Side-chain substitutions in a nanobody against an Fe-S hydro-lyase domain

The target is the Fe-S hydro-lyase tartrate dehydratase beta-type catalytic domain-containing protein.

Target sequence: MSAEPLKIDTSQLKDCAGSLRAGTRVLLSGTVYTARDAAHKRIAELMKKREKLPFPLDGAVIYYAGPTGTPEGLAIGSCGPTTSSRMDVYTPAMLDAGLSAMIGKGERSEEVCEAIKRNGAVYFCALGGAGALACRCITSCEVIAFEDLGCESVKKLTFRDFPLFVAIDSKGGNIFKEGREAWRA

Starting nanobody, numbered sequentially along the chain: EVQLVESGGGLVEAGGSLRLSCVASGLVNLLDAMAWFRQVPGQEREFVSHIRLNVGFLYYADSVKGRFTISRDNAKNAMYLQMNELKPDDTAVYYCAALRITTTSSGTTVKTIFWGQGTQVTVSS

Predicted complex (target, then binder):
């Protein structure tokens, strides 16, 4: 059961994110978009104005990272995630627009947790040491929007067996709040 | 099928430190988490801290955060609780626990919890 991570492609998340439970290990493959603070602010403004987004939110996965320059032999440079709570103010609207998953670190606000629940979405966190491991599990990287933001530009990534765990699920599971609750029979 | 043996308890003065150990044996590669609980007679067991195995995530009850550190040695199948700045309110029997979660193909989960025998920690004022 818990000895083997669940392999998921991002194309499947629309159908299966709601069935994932906190604590589950995942190897994620497929398309993932990067967006940090500045990119989220711009996306939120575009949504407010009902203007074209840099990528479709419905079914998408956002990685809260701003990768730097690409070392020789890798598709991407340093790309550990930033603190997810910095995006909390933007996140419920994105989830309501069909975002399937977010990848980050640290806990989320109650408003985000409720939006995950009502939308059947999932919040992943990276395993320890994920910055170096992440580089090896990302096979392509393309800047697709907001080039003036440099490392915070929106990038389209291809993941290959990227190791994650489910931190917050759509049934109220939340590893940051499930101390005693994880141990209830 | 999983046995847990705690050690390291004892008597210590307030402000002092102790290090608890829990050694797991049996089918330990199937465990999802290990934890420390504590219990004062006549009260329910109180969650202290856990580590989510395989993902390495650590969680602490507010009452011990900043004073206690949970860690694991996978080679020895051991879990530790370093307890610093001990207070009389930390006096309790400390239990090691282990959690196995089995998920069926239908998505139903079953939790199995294994408990150690406990080790007494007494903090004198």
């Amino acid at each position: 059961m818990s000895a083997e991570p669940l392999k998921i492609d991002t194309s499947q998340l629309k159908d299966c994110a709601g069935s994932l439970r906190a604590g589950t290990r995942v190897l994620l493959s497929g398309t993932v978009y990067t967006a940090r603070d500045a990119a989220h602010k711009r996306i939120a403004e575009l949504m407010k104005k009902r203007e074209k987004l840099p990528f479709p939110l419905d079914g998408a996965v956002i990685y809260y990272a701003g990768p730097t320059g690409t070392p020789e032999g890798l598709a991407i440079g340093s790309c550990g995630p930033t603190t997810s709570s910095r995006m909390d103010v933007y996140t419920p609207a994105m989830l309501d627009a069909g975002l399937s998953a977010m990848i980050g670190k640290g806990e989320r606000s109650e408003e985000v947790c409720e939006a995950i629940k009502r939308n059947g979405a999932v919040y992943f966190c990276a395993l320890g040491g994920a910055g170096a491991l992440a580089c090896r599990c990302i096979t392509s990287c393309e800047v697709i929007a907001f080039e003036d933001l440099g490392c915070e530009s929106v990038k389209k990534l291809t993941f290959r067996d990227f190791p994650l765990f489910v931190a917050i699920d759509s049934k109220g599971g939340n590893i940051f709040k499930e101390g005693r609750e994880a141990w209830r029979a | 099928e999983v046995q847990l043996v705690e050690s390291g308890g004892g008597l210590v003065e307030a402000g002092g430190s102790l290090r608890l150990s829990c050694v797991a044996s049996g089918l330990v590669n199937l465990l999802d988490a290990m934890a420390w609980f504590r219990q004062v007679p006549g009260q329910e067991r109180e969650f202290v801290s856990h580590i989510r195995l395989n993902v390495g995530f650590l969680y602490y009850a507010d009452s011990v955060k900043g004073r206690f550190t949970i860690s694991r040695d996978n080679a020895k199948n051991a879990m530790y609780l370093q307890m610093n700045e001990l207070k009389p309110d930390d006096t309790a029997v400390y239990y090691c626990a282990a959690l196995r979660i089995t998920t069926t193909s239908s998505g139903t989960t079953v939790k199995t919890i294994f408990w150690g025998q406990g080790t007494q920690v007494t903090v004198s004022s």

All structures and binding effects here are model predictions, and experiments might show something different.

Design 1. Incorporating His50 to Met and Phe57 to Ala, both in CDR2, is predicted to reduce affinity. In the parent sequence, His50 hydrogen-bonds to and packs against target Trp183, while Phe57 rests on target Ile175 and Phe176. The variant has no reliable placement on the target. Losing either ring could be responsible, and neither substitution is retained.

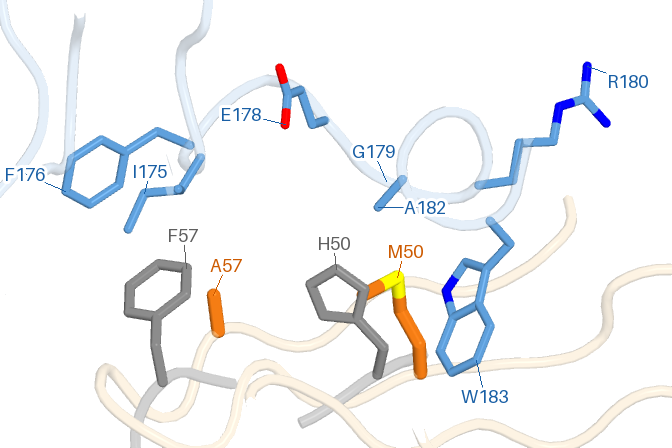
His50 to Met and Phe57 to Ala near target Ile175, Phe176 and Trp183, with old side chains gray, new ones orange and target residues blue. Each close-up shows one of several predicted models, with close polar atoms joined by dashes; the text follows the consensus of the predictions, so the two can differ.

Design 2. The binder bearing Tyr59 to Val in CDR2 is predicted to stick to the target better than the parent sequence. Tyr59 packs against target Gly179, whereas valine only grazes Gly179 and Ile175. The binder shifts: His50 now meets target Glu178, and Arg52 and Asn54 hydrogen-bond to the backbone of target Ala22 and Gly23, respectively. The smaller side chain probably lets the loop settle more favorably. Val59 is carried forward.

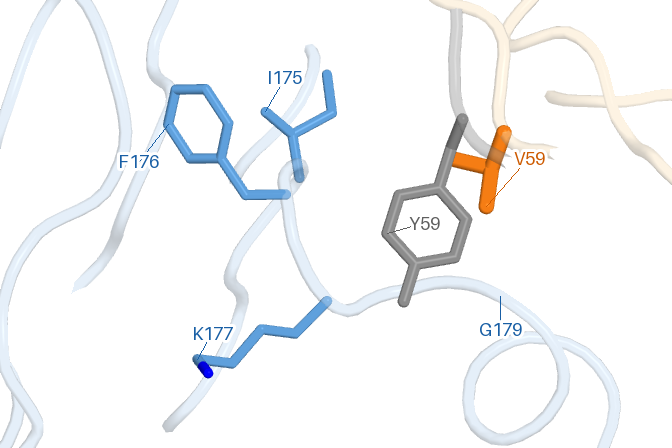
Tyr59 to Val, with target Ile175, Phe176 and Gly179.

Design 3. There is reason to expect that Val55 to Ile in CDR2, together with Thr109 to Glu in CDR3, makes binding stronger. Isoleucine keeps valine's contacts with target Arg25, Leu127 and Phe165 and also reaches Ile175. Neither residue at binder position 109 contacts the target consistently. Fuller packing of a largely nonpolar patch is a plausible cause, although the substitutions are not tested separately. Both enter the parent sequence.

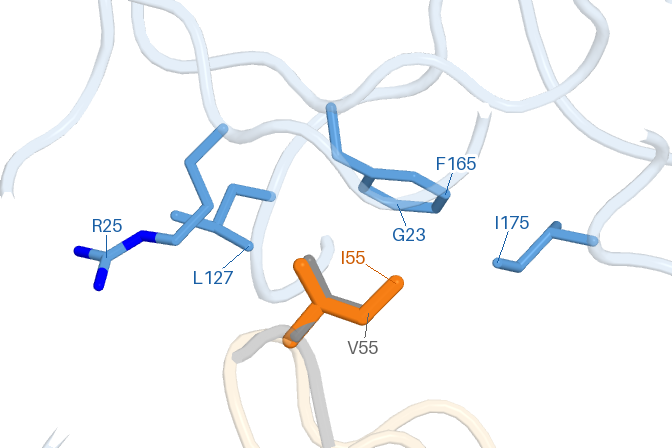
Val55 to Ile, with target Arg25, Leu127, Phe165 and Ile175.

Design 4. For this binder, combining Phe57 to Glu with Leu99 to Phe in CDR3 is predicted to hinder binding severely. In the parent sequence, Phe57 lies against target Ile175 and Phe176, and Leu99 against target Trp183. No dependable complex emerges for the variant. Burying a carboxylate on a hydrophobic surface would be costly, but an effect of Phe99 cannot be excluded. The pair is discarded.

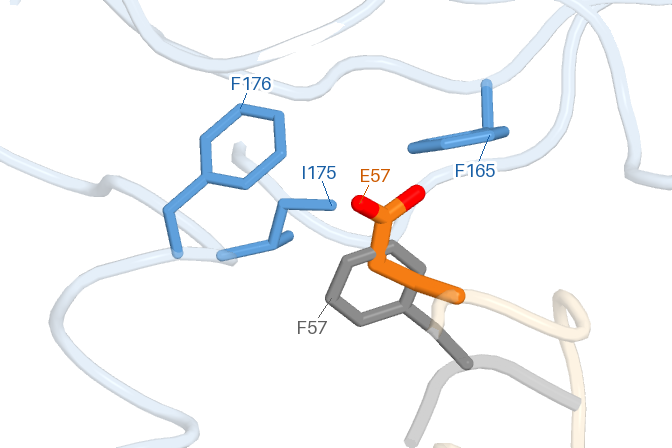
Phe57 to Glu, with target Phe165, Ile175 and Phe176.

Design 5. Once Phe57 to Gly is introduced, the nanobody is expected to become a much weaker binder. Glycine has no side chain to cover target Ile175 and Phe176. Binder Phe47 also loses target Trp183, and Arg52 loses its hydrogen bond to target Ala22. This single substitution suggests that the ring supports the surrounding interface as well as its own contacts. Phe57 stays.

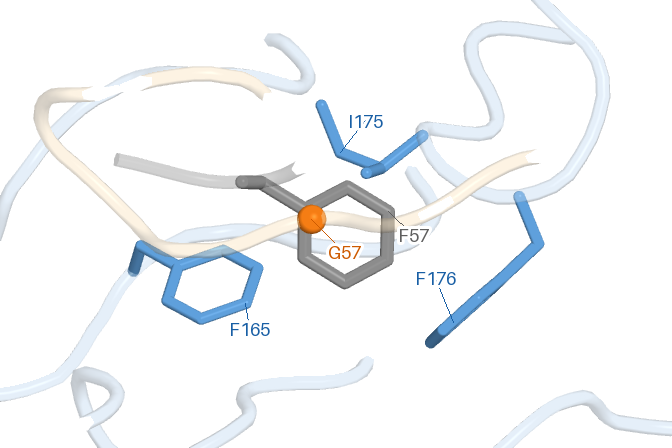
Phe57 to Gly, with target Phe165, Ile175 and Phe176.

Design 6. Incorporating Asn29 to Ser in CDR1 and Arg52 to Tyr in CDR2 is predicted to reduce affinity sharply. Asn29 has no persistent target contact, but Arg52 forms a salt bridge with target Glu178, hydrogen-bonds to the Ala22 backbone and packs against Ile175. The variant's binding position is uncertain. Tyrosine cannot supply the positive charge, making position 52 the likelier cause. The parent sequence is unchanged.

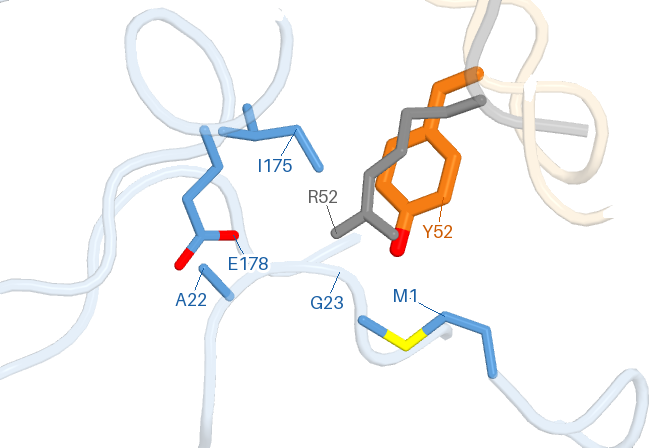
Arg52 to Tyr, with target Ala22, Ile175 and Glu178.

Design 7. The binder bearing Asn29 to His is predicted to hold the target about as well as the parent sequence. Asparagine makes no lasting contact, and histidine merely brushes target Met1. This CDR1 position appears peripheral, and the substitution is not adopted.

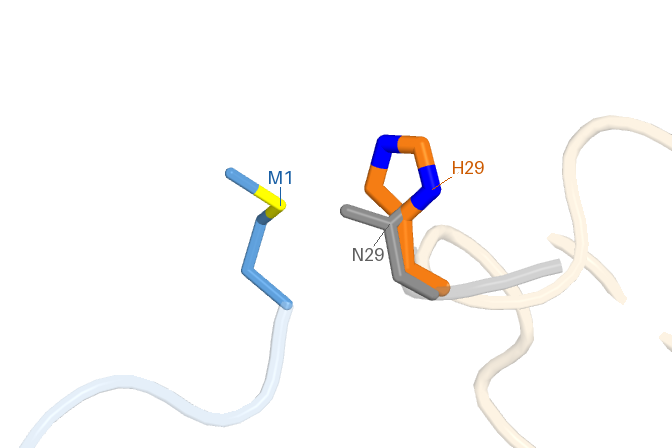
Asn29 to His, with target Met1.

Design 8. There is reason to expect that Leu53 to Glu in CDR2 makes binding neither appreciably stronger nor weaker. Leucine has only marginal contact with target Met1, and glutamate has no stable partner on the target. The charge is probably tolerated because it lies outside the packed interface. Leu53 remains.

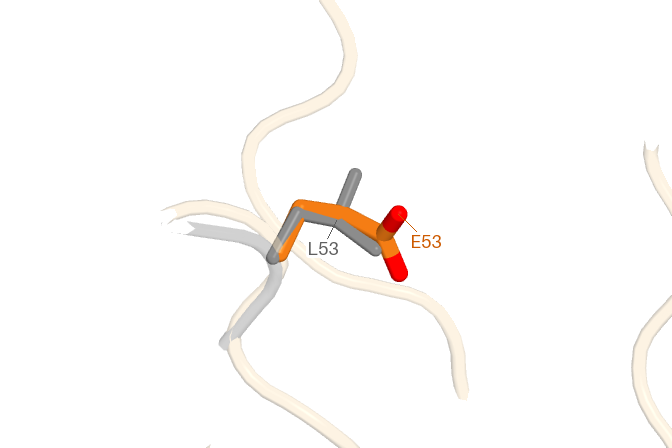
Leu53 to Glu, with no target residue near enough to be drawn.

Design 9. For this binder, pairing Leu99 to Trp with Ile113 to Leu, both in CDR3, is predicted to help binding. The original residues both pack against target Trp183. In a shifted pose, Trp99 spreads over target Glu178, Gly179 and Ala182, and Leu113 meets Ala182. Binder Ala33 and Ala35 lose Trp183, and His50 no longer packs on Glu178. Broader coverage of this helix, where glycine and alanine leave room for a large ring, may outweigh those losses. The benefit belongs to the pair, and both are kept.

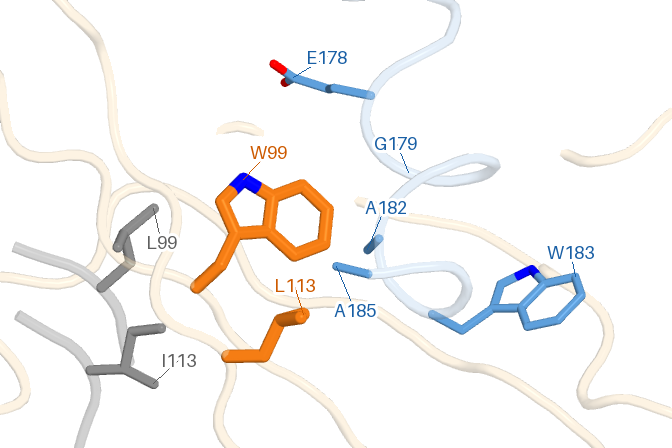
Leu99 to Trp and Ile113 to Leu, with target Glu178, Gly179, Ala182 and Trp183.

Design 10. Once Leu58 to Thr is introduced in CDR2, the nanobody is expected to become a tighter binder. Neither residue is in steady contact with the target, so direct contacts do not explain the gain. Nearby, binder His50 acquires a hydrogen bond to the backbone of target Ile175, and Ile55 renews its packing on that residue, suggesting a small adjustment of the loop. Thr58 joins the parent sequence.

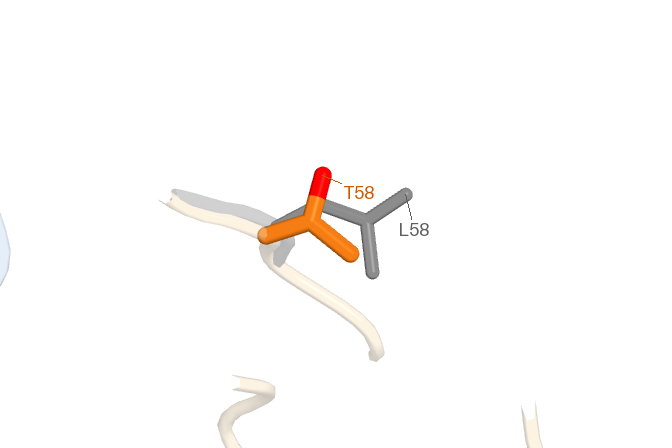
Leu58 to Thr, shown without target residues because none lies close enough.

Design 11. Incorporating Asn54 to Asp in CDR2 and Gly107 to Asp in CDR3 is predicted to reduce affinity greatly. Asp54 lies against target Arg25 but lacks asparagine's hydrogen bond to the Gly23 backbone, while position 107 skims target Arg21 as before. Binder Phe47 gains target Trp183, but His50 loses its bond to Ile175, and Arg52 and Trp99 stop packing on Glu178. The missing amide may matter more than placing acids near arginines, though the two effects cannot be separated. Neither substitution is kept.

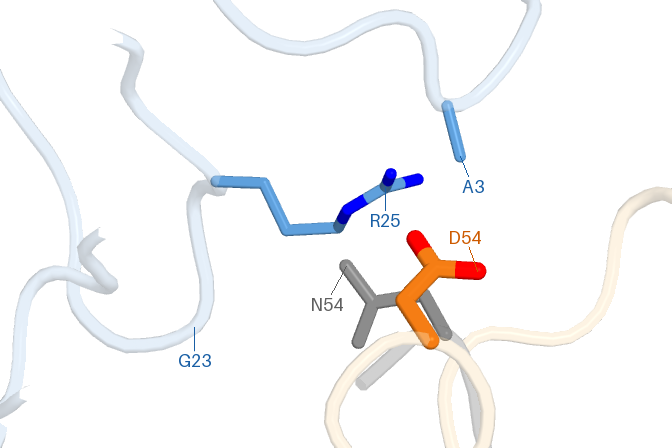
Asn54 to Asp, with target Gly23 and Arg25.

Design 12. The binder bearing Asn54 to Phe and Ile55 to Glu is predicted to stick far less well than the parent sequence. The model cannot place it with confidence. Phenylalanine cannot reproduce the side-chain hydrogen bond to target Gly23, and glutamate brings charge to the site where Ile55 covers target Arg25, Leu127, Phe165 and Ile175. Either could account for the decline, and both are dropped.

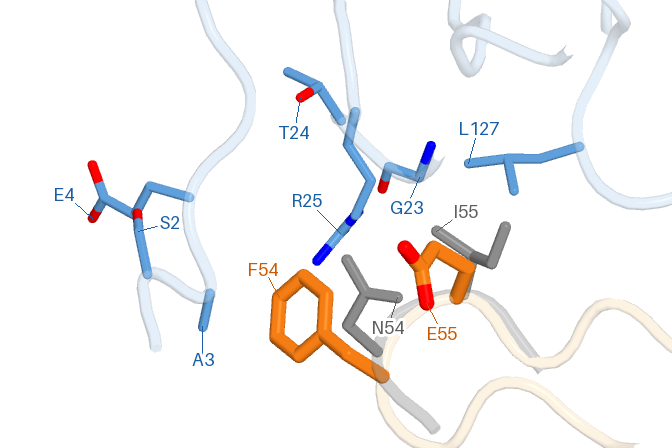
Asn54 to Phe and Ile55 to Glu, overlaid on the parent sequence's pose, with target Gly23, Arg25 and Leu127.

Design 13. There is reason to expect that Phe57 to Val makes binding weaker. Valine still touches target Phe165, Ile175 and Phe176, but the binder moves. Its Ala33 and Ala35 regain target Trp183, and its Arg45 backbone bonds to target Arg180. However, His50 loses target Ile175 and Gly179, and Arg52 loses Ala22. A small hydrophobic residue apparently reaches the patch only at the expense of neighboring hydrogen bonds. Phe57 is retained.

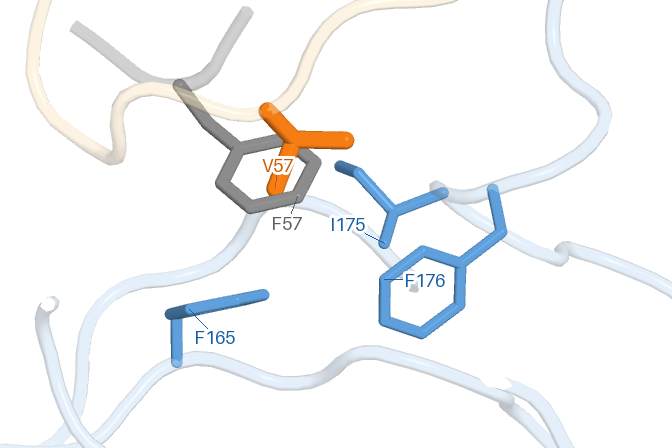
Phe57 to Val, with target Phe165, Ile175 and Phe176.

Design 14. For this binder, His50 to Lys combined with Arg52 to Ser is predicted to hinder binding greatly. In the parent sequence, His50 bonds to the backbone of target Ile175 and packs on Gly179, while Arg52 engages Ala22, Ile175 and Glu178. The variant yields no trustworthy pose. Serine is short and uncharged, and a lysine two positions away apparently cannot compensate. The pair is rejected.

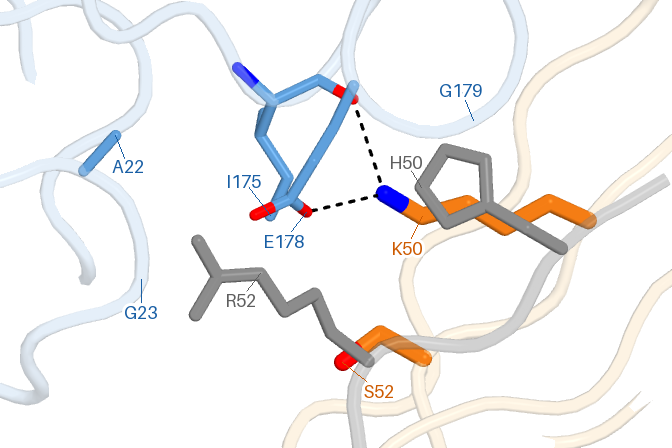
His50 to Lys and Arg52 to Ser, with target Ala22, Ile175, Glu178 and Gly179.

Design 15. Once Phe57 to Lys is introduced, the nanobody is expected to become a far weaker binder. No well-defined binding position is found. A flexible, charged chain is probably a poor replacement for the ring against target Phe165, Ile175 and Phe176. The parent sequence stands.

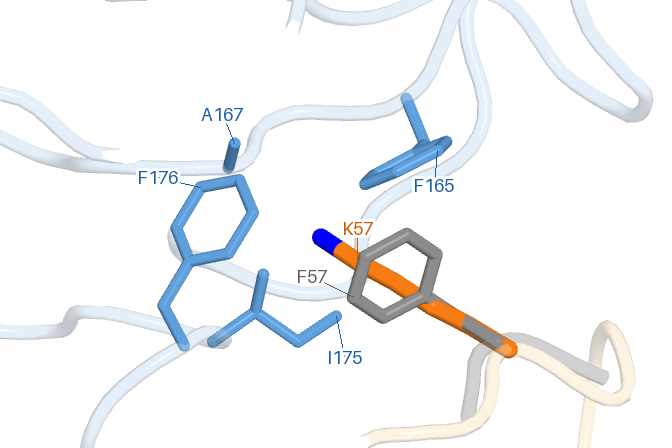
Lys57 in place of Phe57, superimposed on the parent sequence's pose, with target Phe165, Ile175 and Phe176.

Design 16. Incorporating Ile55 to Pro and Phe57 to Met is predicted to lower affinity substantially. The original residues jointly cover target Arg25, Leu127, Phe165, Ile175 and Phe176, and the variant's contacts cannot be reliably assigned. Proline may distort CDR2, and methionine lacks the ring's flat, rigid surface. Their separate contributions are unknown, and neither is carried forward.

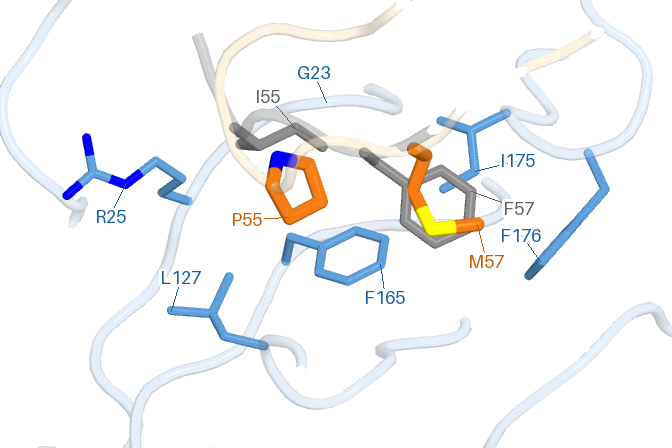
Ile55 to Pro and Phe57 to Met, with target Leu127, Phe165, Ile175 and Phe176.

Design 17. The binder bearing Asn54 to Tyr in CDR2 and Lys111 to Val in CDR3 is predicted to hold the target much less well than the parent sequence. Tyr54 packs against target Met1 and forgoes the hydrogen bond to Gly23. Lys111 bonds to the backbone of target Glu178 and lies against Ala182, whereas valine makes no consistent contact. Losing either backbone hydrogen bond could explain the result. Both substitutions are discarded.

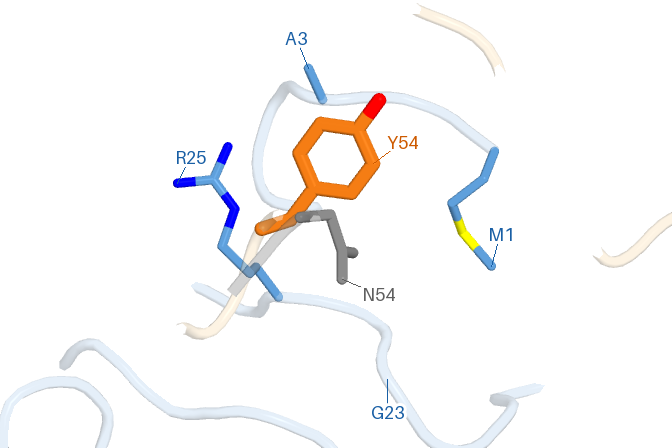
Asn54 to Tyr, with target Met1, Gly23 and Arg25.

The best overall is design 10, which carries Val55 to Ile, Leu58 to Thr, Tyr59 to Val, Leu99 to Trp, Thr109 to Glu and Ile113 to Leu. It is predicted to bind far better than the starting nanobody, and its modelled interface is of moderate confidence.

Final sequence: EVQLVESGGGLVEAGGSLRLSCVASGLVNLLDAMAWFRQVPGQEREFVSHIRLNIGFTVYADSVKGRFTISRDNAKNAMYLQMNELKPDDTAVYYCAAWRITTTSSGTEVKTLFWGQGTQVTVSS

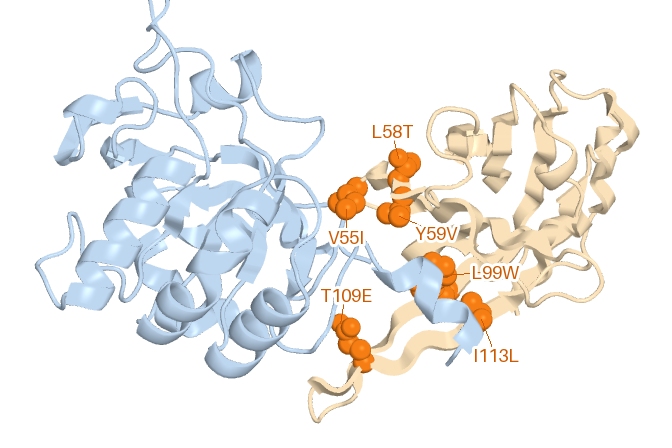
The final complex, with the target pale blue, the binder pale orange and side chains that differ from the start as orange spheres.

The predictions favor a binder whose CDR2 covers the target's hydrophobic patch of Leu127, Phe165, Ile175 and Phe176. Phenylalanine at binder position 57 has the clearest support, since every design replacing it fares worse, including those with glycine, valine or lysine alone. Isoleucine suits position 55, and valine is preferred to tyrosine at 59. Threonine at 58 appears to help indirectly.

Around this patch, the models favor precisely placed polar groups: binder Arg52 for target Glu178 and the Ala22 backbone, and His50, Asn54 and Lys111 for the backbones of target Ile175, Gly23 and Glu178, respectively. This evidence comes from contacts and paired substitutions, so individual contributions remain uncertain.

The target helix from Glu178 to Trp183 favors broad packing, supplied by binder Trp99 and Leu113 together with framework residues including Phe37, Phe47 and Trp115. Binder positions 29 and 53 tolerate the single substitutions tried. Glu109 has no established benefit of its own, and in the final complex it rests on target Arg21 but lies close to the like-charged Asp169. The predictions argue against shrinking residue 57, placing charge on the hydrophobic patch, or giving up the side chains that bond to the target's backbone.